Target, a Gammaproteobacteria phospholipid transport system transporter-binding protein: MSERFTLEHRSDTQARVCGRIDVDNAARALAAGEPLSVARGRLEIDLKDLQSADSVTLAVLLAWSARARRSGGELVYRDVSPRLRSIAHLSDAEGLLGIESRDN

Starting nanobody: EVQLVESGGRLVRTGGSLRLSCAASGSTISDYTFGWFRQAPGKEREVVALIFSSGDDTIHADFVKGRFTISRDNAKNTVYLQMNSLKPEDTAVYYCAAATEYSPEMYWGQGTQVTVSS

In silico complex, binder last:
Amino acid sequence: MSERFTLEHRSDTQARVCGRIDVDNAARALAAGEPLSVARGRLEIDLKDLQSADSVTLAVLLAWSARARRSGGELVYRDVSPRLRSIAHLSDAEGLLGIESRDN
Amino acid sequence: EVQLVESGGRLVRTGGSLRLSCAASGSTISDYTFGWFRQAPGKEREVVALIFSSGDDTIHADFVKGRFTISRDNAKNTVYLQMNSLKPEDTAVYYCAAATEYSPEMYWGQGTQVTVSS
Repeated sequence: MSERFTLEHRSDTQARVCGRIDVDNAARALAAGEPLSVARGRLEIDLKDLQSADSVTLAVLLAWSARARRSGGELVYRDVSPRLRSIAHLSDAEGLLGIESRDN
Repeated sequence: EVQLVESGGRLVRTGGSLRLSCAASGSTISDYTFGWFRQAPGKEREVVALIFSSGDDTIHADFVKGRFTISRDNAKNTVYLQMNSLKPEDTAVYYCAAATEYSPEMYWGQGTQVTVSS
């Protein structure tokens, strides 16, 4: 099994993403998030071990979050890397990741 | 296991429109997440659009800015990419790919060439 990212459910309210999301696994990464849409309340997703920080990675995280919200839940991302935070800022997506904009 | 065949790629003028099709066989697509990808000569393959198995949730890359729309028709076992307002930089081989949460594998088509002339 040649897999470069994993999504681990640690409890009913906590999950963790490890590895890389890239063009070669983006459809599978999106598919891995299908179950997240059935979560109720807040599900924390730890990004400490997420090694990728590009536009593909951001797109998948935003899609997971949007889908969960349509189902009445919320994904809360933790430990967002500085680079991914930077890309989210440039795309006006910080709010969807749970990061406050720094516009004064 | 699913097998994918892209079609619809051809030469079009700047500003034109084109619809690509990704026909699936060997399995129904109802449980599959799909994506459209592209690779221009000398460049890395990039994500163009993704669609969840439900069909109501989609992602499009920023560089397509609402010009492209991914969709699916499970009854026809086919996924589409509607491409509008085409630009020369959209010239690439376009690939579809499928994945499911039940398998570690991604399934790729062979690609279809889109060429946009000025």

The site is largely helical. Target Val23, Ala27, Leu30, Ala31, Val56, Ala59 and Ala63 offer a nonpolar surface, accompanied by the charged Arg28, Glu34, Arg67 and Arg70. The binder meets it with all three CDR loops and part of its framework. Residues are numbered sequentially along each chain, not by an antibody scheme. Every structure and binding effect described here is computed, not measured.

## Mutant 1

What does I51W/F52Q do in CDR2? It is predicted to diminish binding. Binder Ile51 only grazes target Leu30, but Phe52 lies against target Leu30, Glu34, Ala63, Trp64 and Arg67. The mutant cannot be placed reliably, so either the added bulk or the lost ring could be responsible.

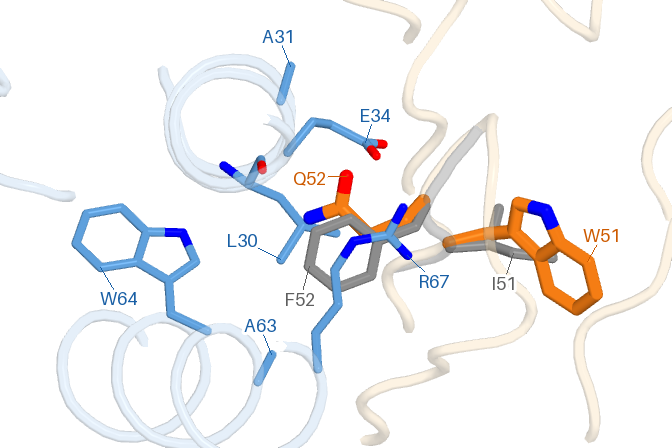
I51W/F52Q is overlaid on the earlier pose near target Leu30, Glu34 and Trp64, with old side chains gray, new ones orange and target residues blue. In every panel, a dashed line is a polar contact in that particular model; the discussion ignores those that don't recur across predictions.

## Mutant 2

How does T33L/P104W, spanning CDR1 and CDR3, fare? The pair is computed to be unfavorable. Leucine cannot reproduce the hydrogen bond from binder Thr33 to target Glu34, and tryptophan adds bulk where Pro104 brushes target Arg28. With no dependable pose, both remain suspects.

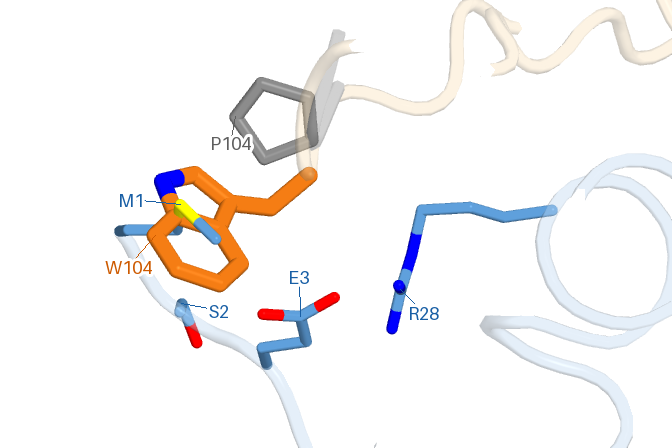
P104W is superimposed on the earlier pose beside target Ser2, Glu3 and Arg28.

## Mutant 3

What follows from L50Y/I59L in CDR2? These edits are expected to reduce affinity. Binder Leu50 rests on target Leu30, and Ile59 on target Ala59 and Ala63. These nonpolar contacts may be sensitive to side-chain shape, though the mutant's placement is uncertain.

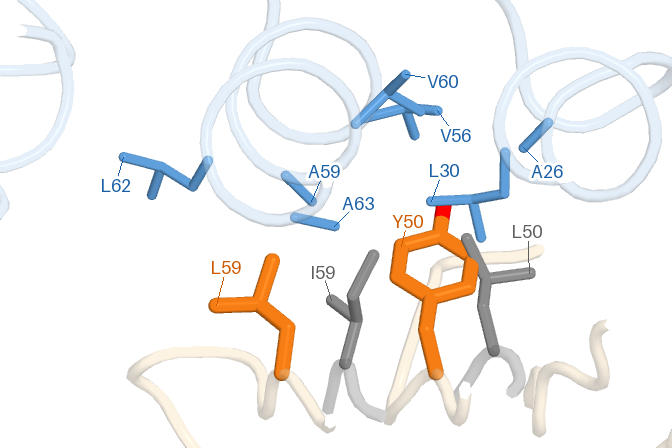
L50Y/I59L appears with target Leu30, Ala59 and Ala63.

## Mutant 4

What happens with I51W alone? The modelled interface deteriorates, and no convincing pose emerges. Since binder Ile51 hardly reaches target Leu30, tryptophan may disturb CDR2 itself. Mutant 1 therefore cannot be read as evidence against F52Q.

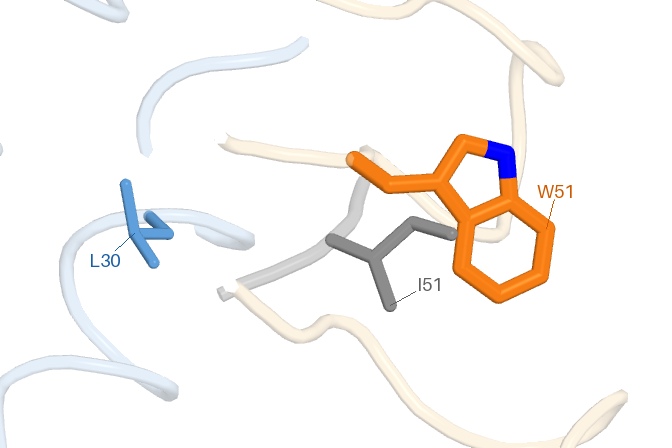
I51W is shown beside target Leu30.

## Mutant 5

How does CDR3 respond to A99W? The edit is predicted to be damaging. Binder Ala99 sits against target Ala27 and Arg28, where a space suited to a methyl group probably cannot hold an indole ring. There is no reliable mutant pose to confirm this.

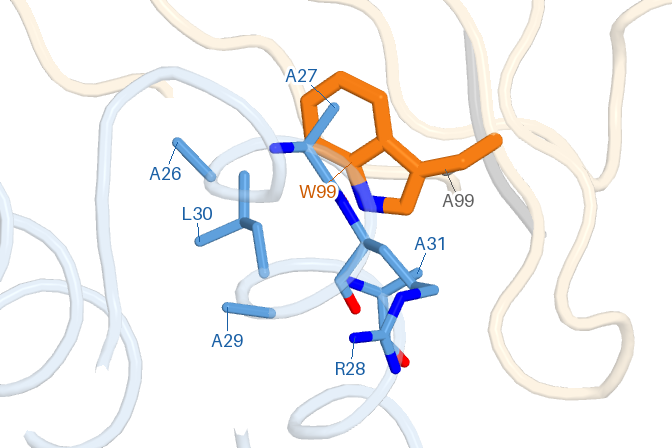
A99W is laid over the earlier pose near target Ala27 and Arg28.

## Mutant 6

What is the effect of F52D/I59Y in CDR2? Affinity is expected to fall. Aspartate puts a charge where binder Phe52 covers target Leu30 and Trp64, while tyrosine enlarges the side chain facing target Ala59 and Ala63. Either could be costly, and the new contacts are unresolved.

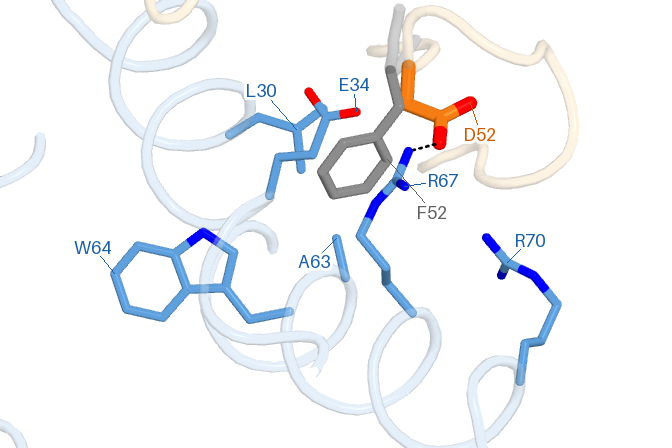
F52D is drawn among target Leu30, Glu34, Trp64 and Arg67.

## Mutant 7

How does F52S/S103Y, in CDR2 and CDR3, compare? It is predicted to boost binding and becomes the best design so far. Binder Ser52 only skims target Leu30 and Glu34, and Tyr103, like the serine before it, scarcely meets target Arg28.

Elsewhere, binder Leu50 gains contact with target Ala27, and Ile59 with target Val60. Target Arg67 loses its hydrogen bond to Ser54 and its packing with Asp57, while binder Met106 leaves target Arg28. Removing the ring may let CDR2 settle onto the nonpolar surface, but neither edit is tested alone.

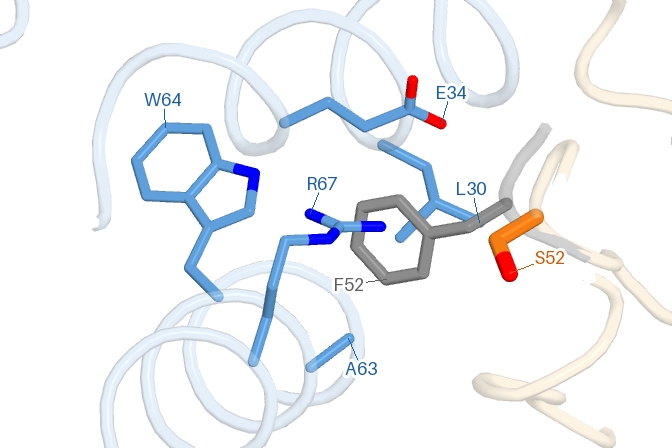
F52S is pictured with target Leu30, Glu34, Trp64 and Arg67.

## Mutant 8

With F52S/S103Y carried forward, what does L50P do? The modelled interface deteriorates sharply, leaving no trustworthy pose. Binder Leu50 in CDR2 covers target Ala26, Ala27 and Leu30. Proline has less reach and no backbone amide hydrogen, so it may undermine both packing and local structure.

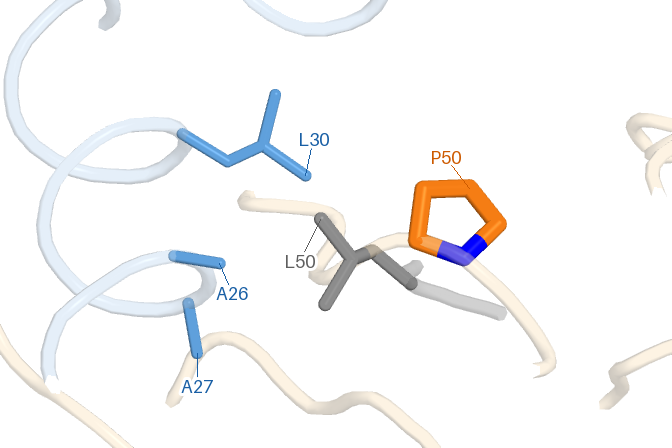
L50P is overlaid on the earlier pose by target Ala26, Ala27 and Leu30.

## Mutant 9

What about T33Y in CDR1? It is expected to reduce affinity greatly. Binder Thr33 fits against target Ala27, Leu30 and Ala31 while hydrogen bonding to Glu34. Tyrosine keeps a hydroxyl but probably holds it too far out, although the mutant's geometry is uncertain.

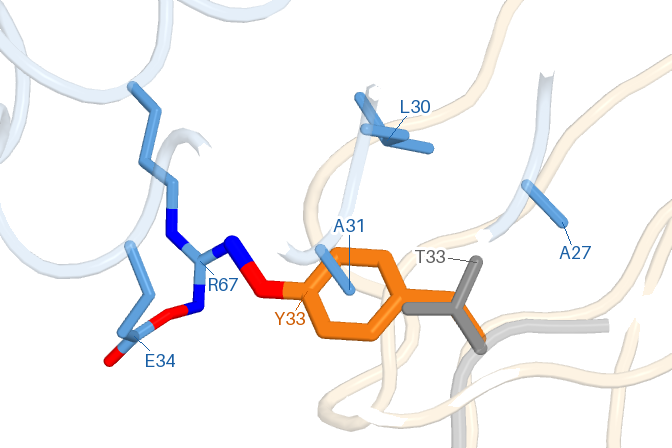
T33Y appears among target Ala27, Leu30, Ala31 and Glu34.

## Mutant 10

What comes of I59W/E101R, in CDR2 and CDR3? The pair is computed to be strongly unfavorable. Binder Ile59 nestles among target Leu30, Ala59, Val60 and Ala63, where tryptophan may not fit. Binder Glu101 touches target Pro35 near the like-charged Glu34, so arginine might relieve repulsion, but no credible pose separates the two effects.

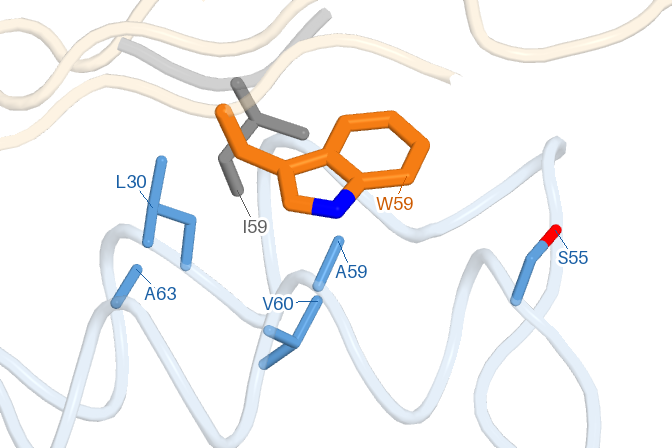
I59W is shown with target Leu30, Ala59, Val60 and Ala63.

## Mutant 11

And I59W/M106D, in the same loops? Binding is predicted to diminish severely, with no well-defined pose. The shared tryptophan is a plausible cause. However, aspartate also replaces binder Met106, which lies against target Asn25 and Ala27, with a short, charged group that is costly to bury.

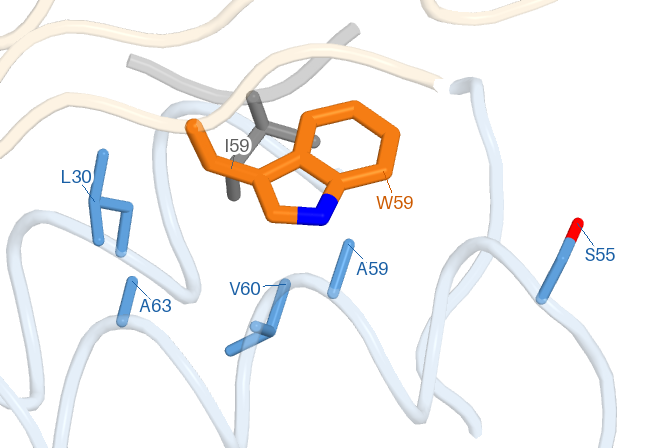
I59W is seen near target Leu30, Ser55, Ala59 and Val60.

## Mutant 12

What does D57Y do in CDR2? It is predicted to be highly damaging. Binder Asp57 forms a salt bridge with target Arg70, which neutral tyrosine cannot maintain. Lost charge pairing is a likely cause, though without a reliable pose, crowding is also possible.

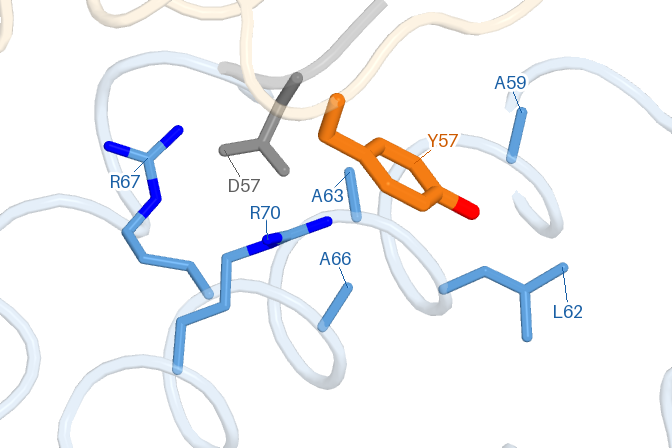
D57Y is drawn beside target Ala63, Arg67 and Arg70.

## Mutant 13

How does Y103S/P104H in CDR3 fare? It is expected to enhance affinity, so the best design so far now carries F52S/P104H, with Ser103 restored. Both positions only brush target Arg28 before and after, and His104 lacks proline's faint contacts with target Ser2 and Glu3. These contacts do not explain the gain, but Tyr103 is evidently dispensable.

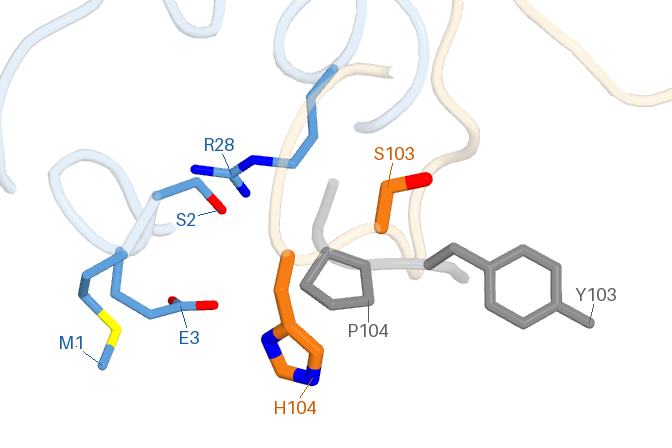
Y103S/P104H appears near target Ser2, Glu3 and Arg28.

## Mutant 14

What does E105H change in CDR3? It is predicted to be tolerated, with essentially no effect, and is not kept. Neither glutamate nor histidine makes lasting contact with the target, which may be why the charge matters little.

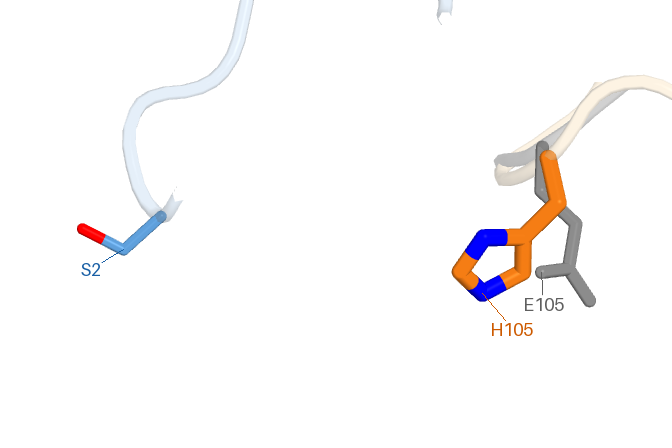
E105H is pictured with target Ser2.

## Mutant 15

What follows from S53D/H104Y, in CDR2 and CDR3? The modelled interface deteriorates greatly. Binder Ser53 hydrogen bonds to target Glu34 through both backbone and side chain. Asp53 instead forms a salt bridge with target Arg67, and binder Thr33 also loses its bond to Glu34. Tyr104, like histidine, just grazes target Arg28. The salt bridge seems a poor trade for the Glu34 bonds, though tyrosine may contribute to the loss.

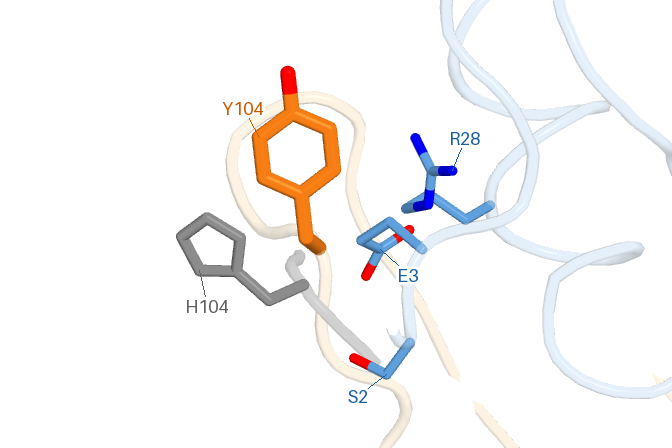
H104Y is shown alongside target Ser2, Glu3 and Arg28.

## Mutant 16

How does I51R/M106T, also in CDR2 and CDR3, turn out? It is computed to be very unfavorable. Binder Arg51, like isoleucine, hardly touches target Leu30. Thr106 exchanges methionine's packing against target Asp24, Asn25 and Ala27 for a hydrogen bond to the Asp24 backbone.

Binder Asp56 gains a backbone hydrogen bond to target Arg70, and Asp57 leans on target Arg67. However, Asp57 also approaches the like charge of target Glu34, which loses its bond to binder Thr33. The losses apparently outweigh the gains, though neither edit can be singled out.

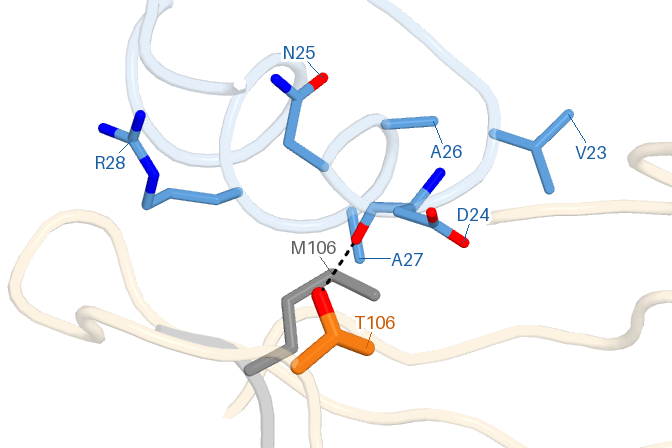
M106T is drawn with target Asp24, Asn25 and Ala27.

## Mutant 17

What does S103F do in CDR3? It is expected to reduce affinity substantially. Either side chain scarcely reaches target Arg28. Binder Leu50 gains contact with target Leu30, while Glu101 draws away from target Ala31 and Glu34. These mixed shifts do not account for so large a loss.

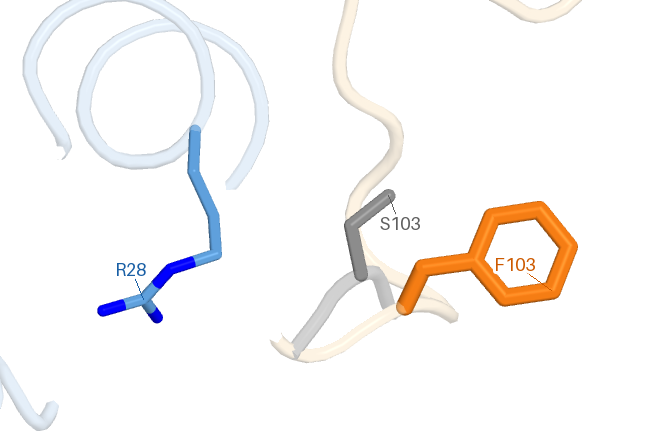
S103F appears next to target Arg28.

## Mutant 18

What is the effect of E101P in CDR3? It is predicted to be advantageous and is kept. Binder Glu101 rests on target Ala31 and Pro35 but brings a negative charge near Glu34. Proline retains both contacts and lies against Glu34 as well. Binder Leu50 gains target Leu30, while Ile59 loses target Ala63. Relief of repulsion probably helps, as may a stiffer loop.

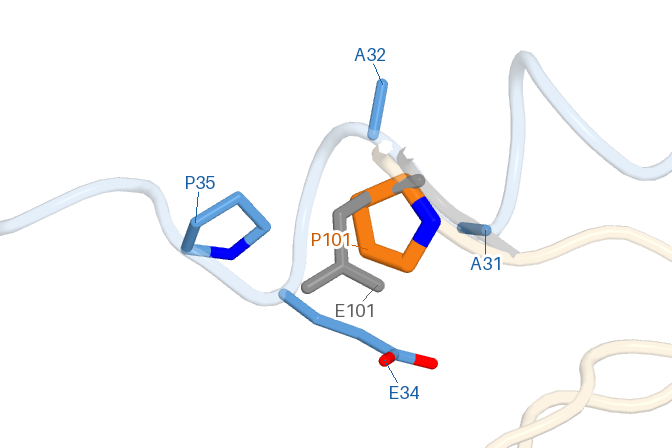
E101P is shown among target Ala31, Glu34 and Pro35.

## The resulting design

The best design overall carries F52S/E101P/P104H. Its interface is confidently modelled, and it is predicted to bind far better than the starting nanobody.

Its sequence: EVQLVESGGRLVRTGGSLRLSCAASGSTISDYTFGWFRQAPGKEREVVALISSSGDDTIHADFVKGRFTISRDNAKNTVYLQMNSLKPEDTAVYYCAAATPYSHEMYWGQGTQVTVSS

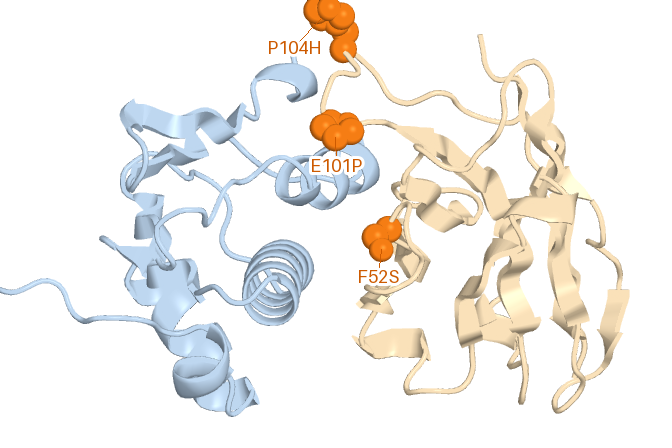
The whole complex shows the target in pale blue and the binder in pale orange, with the side chains changed by F52S/E101P/P104H as orange spheres.

The predictions favor modestly sized nonpolar side chains against this target's helices: binder Leu50 on target Ala26, Ala27 and Leu30, Ile59 on target Leu30, Ala59 and Val60, and Ala99 on target Ala27 and Arg28. Framework Phe37, Arg45 and Val47 cover target Val23, while the binder's flexible Met106 spans target Asp24, Asn25 and Ala27.

Around target Glu34, they favor small hydrogen-bond donors at binder positions 33 and 53, and uncharged proline at 101. Target Arg70 is best served by the acidic binder Asp57. Serine suits binder positions 52 and 103, and histidine 104, although the edits at 52 and 104 are never isolated.

The predictions argue against large aromatic residues at binder positions 33, 51, 57 and 99, and probably 59, as well as phenylalanine at 103 and proline at 50. They also disfavor combinations that gain polar contacts elsewhere while giving up the hydrogen bonds to target Glu34.